# Fitting an antibody to a helical patch on an LprI-like protein

How does an antibody grip a helical surface where hydrophobic side chains lie among amides and charges? Covering a leucine or methionine is generally favorable, but a polar neighbor stripped of water needs a new partner. This problem is posed here by a bacterial lysozyme inhibitor LprI-like N-terminal domain-containing protein, and the binder is an antibody Fv.

Target sequence: MRFPMTASLSRGLSAALLTALAALPLTLHAQAGAACDPASTAAASRNACAVQAFQEADTALNIRYLDVMQQLPQGKRTGLRHDQNGWIKGRTARCKAATRDSETQPEGPRLYHDCLTAATQERMQALERWLQH

Starting binder: VH: EVQLVESGGGLVQPGGSLRLSCAASGFTKKRGMTHWVRQAPGKGLEWVGAIYISTGNTNYADSVKGRFTISADTSKNTAYLQMNSLRAEDTAVYYCARPDGKDKPLQFAYWGQGTLVTVSS VL: DIQMTQSPSSLSASVGDRVTITCRASQVQQQVLAWYQQKPGKAPKLLIYAPYNLDSGVPSRFSGSGSGTDFTLTISSLQPEDFATYYCQQLDPDGNTFGQGTKVEIK

In silico complex, binder last:
């Protein structure tokens, strides 16, 4: 999804600004499509970086979860599956609740994904304990 | 170069048995799982089962439990699918598939070309 | 136990079109999903894993997204080589499940 770019630029911009706006339908970015530029302080860029960080953490968790499951005997696999599926629902619920007041703010997506990332990184350690017993 | 080659397919009567092989070459590590996936003519993909090579742990789709057995010989880098009590609905191309090591431990990055099993009287 | 339902089962599209294929899991599970492309007479090819990440060599016009029970494969601008059948897969050691497939045909 591409972002609509409807923000007003400075007043007094010339026909060059109009040509840049006319090109926007070909280059528009949705929040999920915005580029992550670590040096940028723009909300859209910081949100995109937060989404990227969460996807990296979630990818690592997904890979580790499956690797642990492959090594567990069936009884433990059943237990871990139920625990993990419940944990996923809980992660989503807690992070939505924790960031509800910021949901409509420019930084809302970043704060939500930061919460998801932190919870996901914390969960990695819990997975390791399943292999110990 | 990484390569998976299935063999052992053929024509077999209902109730019969057949053993498929999946020979792997070019893999630098013997970690992860080998999976079997089948595709009936004109139909979609169906996961059959898998073996985690280092532990011998196996699992199977409900449609084949009790009839199919997966095993592996690590010295030959080969996995096997023993199919017993074959039925007409087992007719399919059988693929073996493997992950791409640590970065993609369960996604099927490598596939063989498949071997056809026809169960017909 | 998890069932994966793809939508649509087939579609016709023209080169340059944006194509979206969805895959819905019957219940919430660890978000380990992959997408595969299969051309007639060939083995499937991995496109997307874990479910955001392009496999090596996959063109950037492909993307994956989704969470919970709903996952999407998007082709931003369809190319002649993209006419194929696409499958999603939920990965679980005890019950790997493929969707039924989505055939993408030339209009």
């Amino acid at each position: 999804m591409r972002f609509p770019m409807t923000a007003s630029l400075s007043r007094g911009l010339s026909a060059a600004l109009l040509t840049a706006l006319a090109a926007l339908p070909l280059t528009l970015h949705a929040q999920a499509g915005a580029a992550c530029d670590p040096a940028s302080t723009a909300a859209a860029s910081r949100n995109a970086c937060a989404v990227q960080a969460f996807q990296e953490a979630d990818t690592a968790l997904n890979i580790r979860y499956l690797d642990v499951m492959q090594q567990l005997p069936q009884g433990k696999r059943t237990g871990l599956r139920h625990d993990q599926n419940g944990w996923i629902k809980g992660r989503t619920a807690r992070c939505k609740a924790a960031t509800r007041d910021s949901e409509t703010q420019p930084e809302g997506p970043r704060l939500y994904h930061d919460c998801l990332t932190a919870a996901t990184q914390e969960r990695m350690q819990a997975l390791e304990r399943w292999l110990q017993h | 170069e990484v390569q998976l080659v299935e063999s052992g397919g053929g024509l077999v009567q209902p109730g019969g048995s057949l053993r498929l092989s999946c020979a792997a070459s070019g893999f630098t590590k013997k970690r992860g799982m080998t999976h079997w996936v089948r595709q009936a003519p004109g139909k979609g993909l169906e996961w059959v089962g898998a073996i985690y090579i280092s532990t011998g742990n196996t699992n199977y789709a409900d449609s084949v439990k009790g009839r199919f057995t997966i095993s592996a010989d690590t010295s030959k880098n080969t996995a096997y699918l023993q199919m017993n009590s074959l039925r007409a609905e087992d007719t399919a191309v059988y693929y073996c598939a493997r992950p791409d090591g640590k970065d993609k431990p369960l996604q099927f990055a490598y596939w063989g070309q498949g071997t056809l099993v026809t169960v017909s009287s | 136990d998890i069932q994966m339902t793809q939508s649509p089962s087939s579609l016709s599209a023209s080169v340059g079109d944006r194509v979206t294929i969805t895959c819905r899991a019957s219940q919430v599970q660890q978000q380990v999903l992959a997408w595969y492309q299969q051309k007639p007479g060939k083995a499937p090819k991995l496109l997307i894993y874990a479910p955001y990440n392009l496999d090596s060599g996959v063109p950037s016009r492909f993307s994956g997204s989704g969470s919970g029970t709903d996952f999407t494969l998007t082709i931003s601008s369809l190319q002649p080589e993209d006419f194929a059948t696409y499958y999603c897969q939920q990965l679980d050691p005890d019950g790997n499940t493929f969707g039924q497939g989505t055939k993408v045909e030339i209009k």

All structures and binding effects below come from computation, and none has been measured. Numbering is sequential along each chain. Binder residues are marked heavy or light, and unmarked residues belong to the target.

At the start, the light chain reaches from Q55 to K89, while the heavy chain meets I63, L66, Q70 and Q71. Each round alters the reference, the best design so far, and is compared with it.

## Round 1

What happens to binding if we go with heavy Y52R/T58F?

Result: It is predicted to improve, and this design becomes the reference.

In CDR-H2, heavy Y52 lies against Q70 and Q71, whereas the arginine only grazes Q70. Heavy position 58 has no lasting target contact with either side chain. The binder settles differently, but the contacts do not explain the gain, and neither substitution can be credited alone.

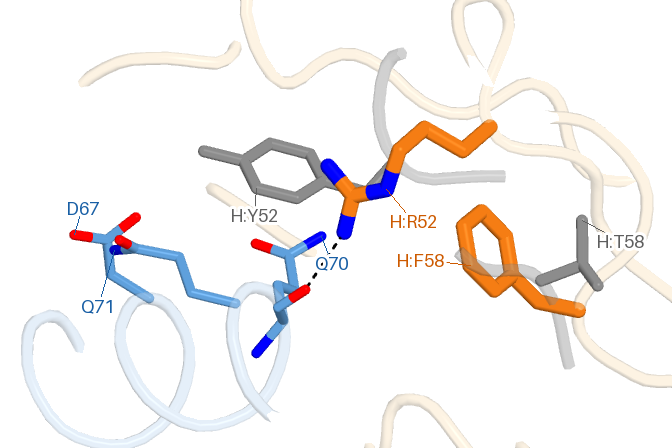
Heavy Y52R/T58F near D67, Q70 and Q71, with old side chains gray, new ones orange and target residues blue. These views use one predicted model apiece and draw its polar contacts as dashes; some don't hold up in repeat predictions, and the text doesn't count them.

## Round 2

What happens to binding of the target when the binder carries light Y52F?

Result: Predicted binding deteriorates, so the reference stays.

Light Y52, in CDR-L2, rests against Q55 and D58 and hydrogen-bonds to D58. Phenylalanine keeps only the Q55 contact, the binder moves, and light Q29 leaves N85. The sole chemical difference is a hydroxyl, which suggests that the D58 carboxylate favors a donor here.

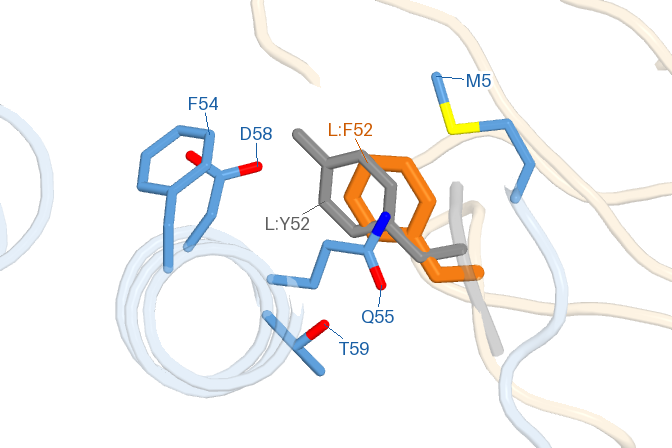
Light Y52F with F54, Q55, D58 and T59.

## Round 3

What does light P51N do to affinity for the target?

Result: It raises predicted affinity, and the substitution is carried forward.

Light P51, in CDR-L2, brushes N62, and the asparagine brushes D58 as well. Light L91 gains contact with L66, while light Q30 leaves I88 and light A50 loses its backbone hydrogen bond to T59. A less constrained, more polar loop may suit this spot, though these mixed changes do not establish why.

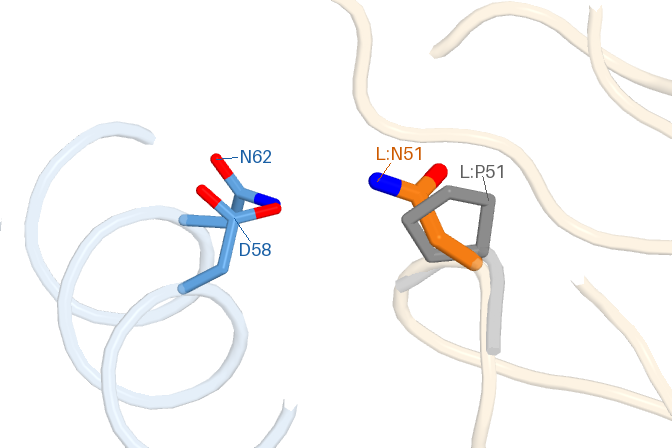
Light P51N beside D58 and N62.

## Round 4

What happens to binding if we go with heavy S54Q/heavy T55N/light L91I?

Result: The prediction improves, and all three substitutions enter the reference.

In CDR-H2, heavy N55 hydrogen-bonds to the backbone of Q71, which the threonine does not reach. Heavy position 54 stays clear of the target. In CDR-L3, light I91 preserves the leucine's hydrophobic contact with L66. The new hydrogen bond is a plausible contributor, but its effect is not isolated.

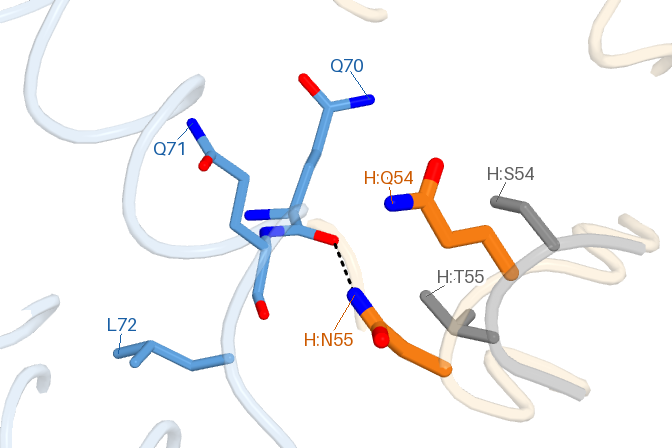
Heavy T55N/S54Q near Q70, Q71 and L72.

## Round 5

How does the binder fare with light N53Y?

Result: Predicted binding deteriorates sharply, and the reference is kept.

Light N53, in CDR-L2, hydrogen-bonds to T59. Tyrosine merely leans on that threonine, and the binder repositions, with light Q30 regaining I88. The bulky ring probably cannot offer a polar group at the short distance that suits the amide.

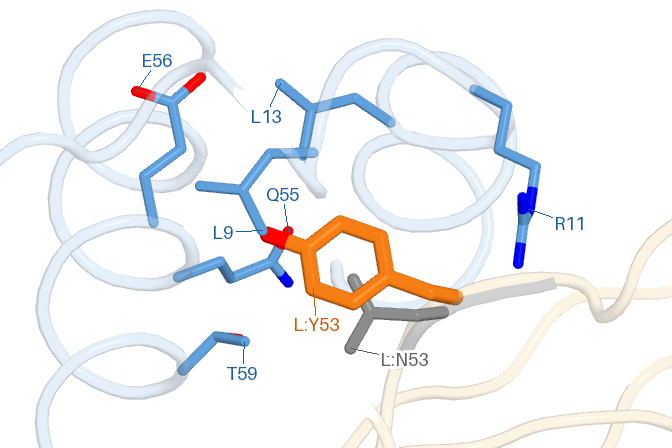
Light N53Y near Q55, E56 and T59, with the old binder superposed on the new pose.

## Round 6

What does heavy R52K/light Y52H/light D94E do to affinity?

Result: It lowers predicted affinity greatly, so nothing is carried forward.

Heavy R52 only grazes Q70, but the lysine sits near R77, bringing like charges together. Light H52 keeps the hydrogen bond to D58 but not the ring's packing against it. In CDR-L3, light D94 forms salt bridges with R77 and R81; the longer glutamate still touches R77 but pairs only with R81. The binder also moves. Each substitution looks conservative, yet any could contribute to the loss.

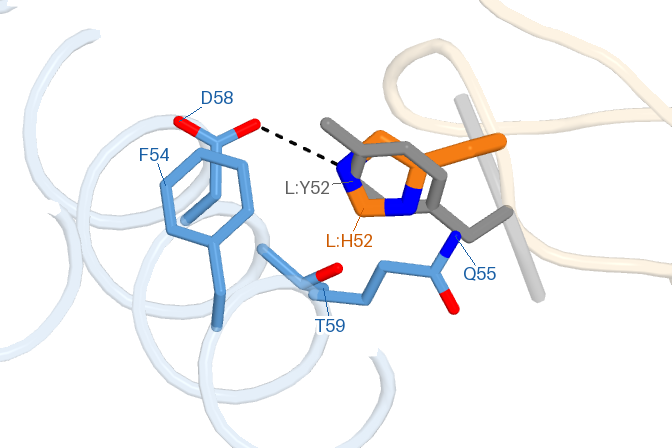
Light Y52H with F54, Q55, D58 and T59.

## Round 7

What happens to binding if we go with light Q30I/D92P?

Result: It is predicted to get much weaker, and the reference stands.

Light Q30, in CDR-L1, hydrogen-bonds to N62 and Q84, lies against Y65 and has a backbone hydrogen bond with N85. Isoleucine fits against N62, Y65, Q84 and I88 without those bonds. Light P92 gives up the aspartate's salt bridge to R81 and just brushes L66. As the binder shifts, heavy P105 leaves L66, heavy L106 trades Q70 for L66, and light V28 leaves K89. Added hydrophobic contact apparently does not repay the lost polar pairing.

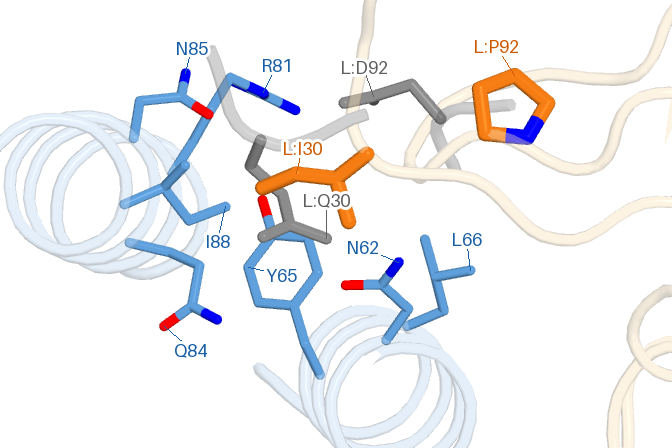
Light Q30I/D92P among N62, Y65, L66, R81, Q84, N85 and I88.

## Round 8

What happens to binding of the target when the binder carries light Q30N/Y52F/P93V?

Result: Predicted binding falls steeply, and the design is set aside.

The shorter light N30 hydrogen-bonds to the backbone of N62 and touches Y65, but loses Q84 and N85. Light F52 loses D58, and in the altered pose light N53 no longer bonds to T59. Light V93 covers M69 and Q70 as the proline does, so the lost polar contacts seem the likelier cause.

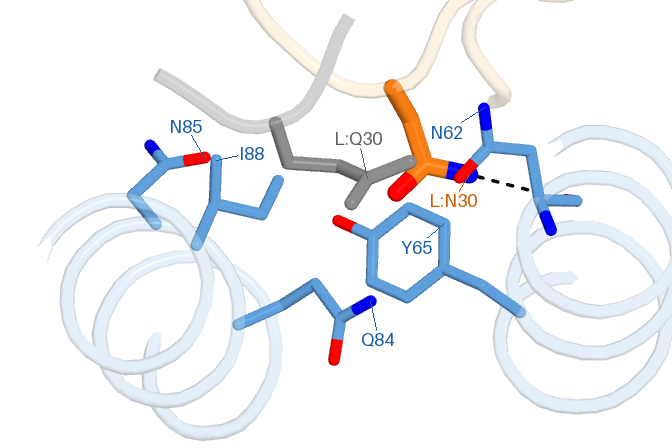
Light Q30N with N62, Y65, Q84, N85 and I88.

## Round 9

What does light D92L/P93Y/D94Y do to affinity?

Result: Predicted affinity drops greatly, leaving the reference in place.

In the reference, this stretch of CDR-L3 sets aspartates against R77 and R81 and a proline against M69 and Q70. The variant cannot be placed reliably, so its contacts are unknown. Removing both negative charges and adding bulk plausibly spoils the match to the arginines.

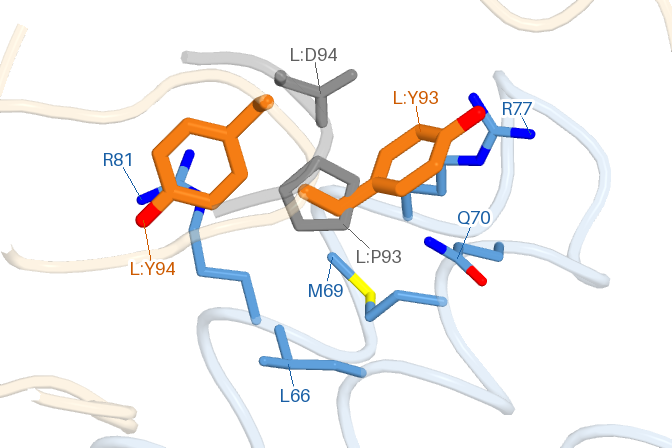
Light P93Y/D94Y with L66, M69, Q70, R77 and R81.

## Round 10

What happens to binding if we go with light Y52F/N53Y?

Result: It is expected to weaken greatly, and the reference holds.

The hydrogen bonds to D58 and T59 disappear. Light F52 skims Q55 and T59, and light Y53 skims E56. The repositioned heavy chain gains CDR-H1 and CDR-H2 contacts at Q70 and Q71 but loses CDR-H3 contacts at L66 and Q70. This fits the losses predicted for each substitution alone.

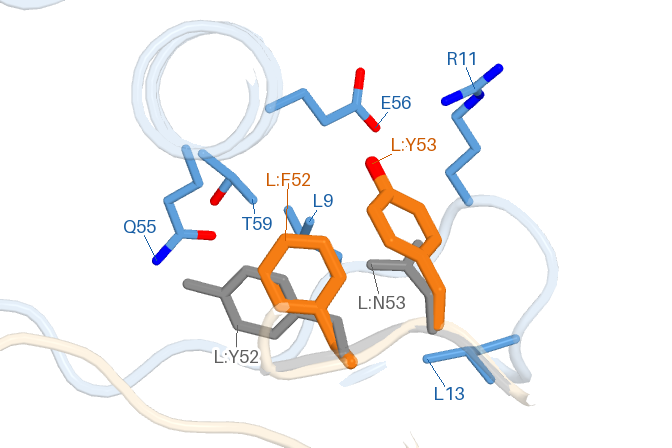
Light Y52F/N53Y near Q55, E56 and T59, with the old binder overlaid on the new pose.

## Round 11

How does the binder fare with heavy G101P/light Q31K?

Result: Predicted binding deteriorates markedly, so neither substitution is kept.

Heavy position 101, in CDR-H3, has no lasting target contact before or after, and light position 31, in CDR-L1, only brushes N62 in either form. These contacts explain little. Yet the binder moves, and heavy P105, heavy L106 and light V28 leave L66, Q70 and K89, respectively. Proline may restrict a loop shape that glycine allows, though the lysine could also be responsible.

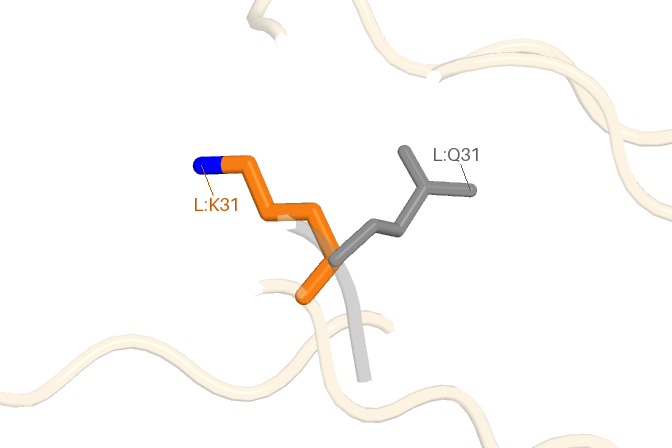
Light Q31K with the old binder superposed on the new pose and no target residue near enough to draw.

## Round 12

What does light N53Y/P93E do to affinity?

Result: It lowers predicted affinity, and the reference is unchanged.

Light Y53 lies against E56, without the asparagine's bond to T59. Light E93 keeps the proline's contact with M69, loses Q70, hydrogen-bonds to Y65 and forms a salt bridge with R81. The binder shifts as in round 11. The loss is milder than with light N53Y alone, so the glutamate may compensate in part.

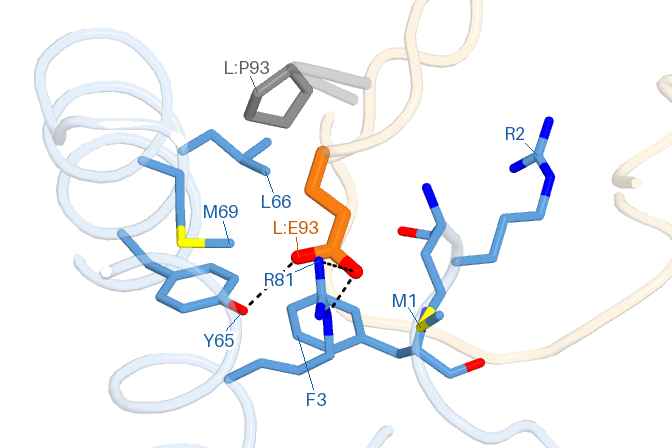
Light P93E near Y65, L66, M69 and R81, with the old binder overlaid on the new pose.

## Round 13

What happens to binding if we go with heavy R52Y/light N53Y/light D92Y?

Result: It is predicted to get weaker, so the reference stays.

The restored heavy Y52 again lies against Q70 and Q71. Light Y53 exchanges the T59 hydrogen bond for a glancing contact with E56, and light Y92 exchanges the R81 salt bridge for one with L66 that is equally faint. The binder moves, and the added rings apparently fail to replace those polar interactions. The contacts leave unclear why this loss is milder than in round 5.

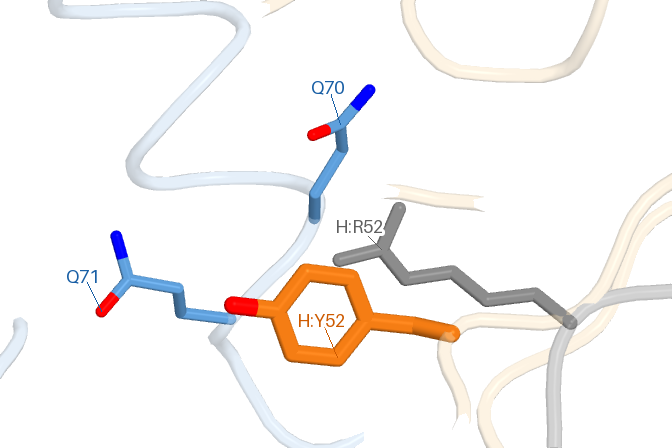
Heavy R52Y beside Q70 and Q71.

## Round 14

What happens to binding of the target when the binder carries light Q30N/Y52F?

Result: Predicted binding deteriorates severely, and the reference is retained.

Light N30 touches only Y65, losing the glutamine's bonds to N62, Q84 and N85. Light F52 loses D58 and just skims T59, and the binder repositions. The loss exceeds that of light Y52F in round 2, albeit against a different reference, which suggests that the glutamine's reach matters.

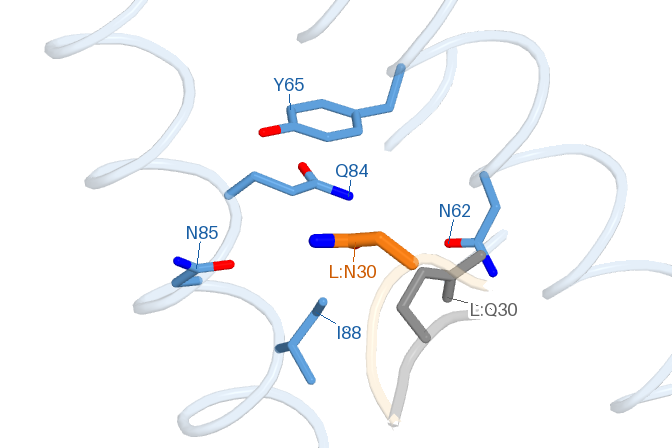
Light Q30N with N62, Y65, Q84, N85 and I88, the old binder superposed on the new pose.

## Round 15

What does heavy N55S/heavy L106I/light A50N do to affinity?

Result: It lowers predicted affinity greatly, and none of the substitutions is kept.

Heavy S55 loses the asparagine's bond to the Q71 backbone. In CDR-H3, heavy I106 meets L66 where the leucine meets Q70. Light N50 brushes N62 and I63 in addition to the alanine's T59. The binder shifts, and light I91 leaves L66. The missing hydrogen bond and rearranged packing could both matter.

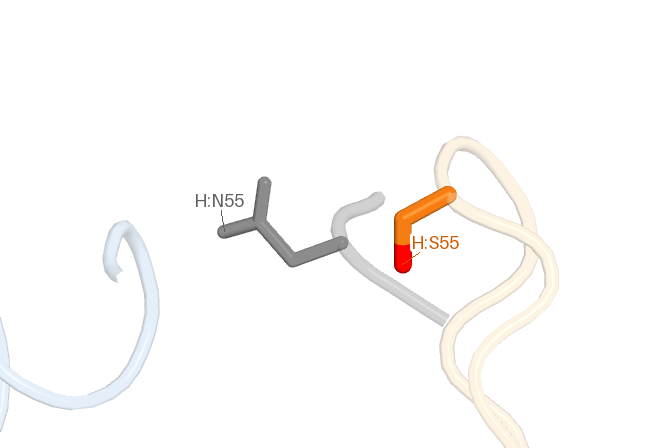
Heavy N55S with the old binder overlaid on the new pose and no target residue within drawing range.

## What this target wants

The best design comes from round 4 and carries heavy Y52R/S54Q/T55N/T58F and light P51N/L91I. It is predicted to bind far better than the start, with a confidently modelled interface.

Final binder: VH: EVQLVESGGGLVQPGGSLRLSCAASGFTKKRGMTHWVRQAPGKGLEWVGAIRIQNGNFNYADSVKGRFTISADTSKNTAYLQMNSLRAEDTAVYYCARPDGKDKPLQFAYWGQGTLVTVSS VL: DIQMTQSPSSLSASVGDRVTITCRASQVQQQVLAWYQQKPGKAPKLLIYANYNLDSGVPSRFSGSGSGTDFTLTISSLQPEDFATYYCQQIDPDGNTFGQGTKVEIK

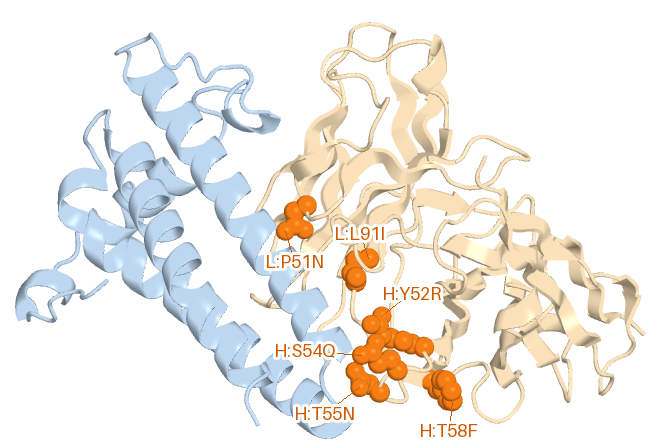
The final complex, with the target pale blue, the binder pale orange and side chains that differ from the start as orange spheres.

The predictions favor polar side chains of the proper length around a hydrophobic center. The clearest single-substitution evidence supports light Y52, whose hydroxyl meets D58, and light N53, whose small amide meets T59, along with asparagine over proline at light position 51. Combined substitutions suggest keeping a long amide at light Q30 for N62 and Q84, aspartates at light D92 and light D94 for the R77 and R81 patch, and heavy N55 for the Q71 backbone.

In the center, heavy P105, heavy L106, light V32, light I91 and light P93 together cover I63, L66, M69 and Q70 with nonpolar side chains. At the edge, light Q27 and light V28 meet K89.

The predictions disfavor exchanging the hydrogen-bonding or acidic side chains above for hydrophobic bulk. They also caution against shortening light Q30, placing positive charge near R77 and stiffening CDR-H3 at heavy G101, although each of these is tested only alongside other substitutions.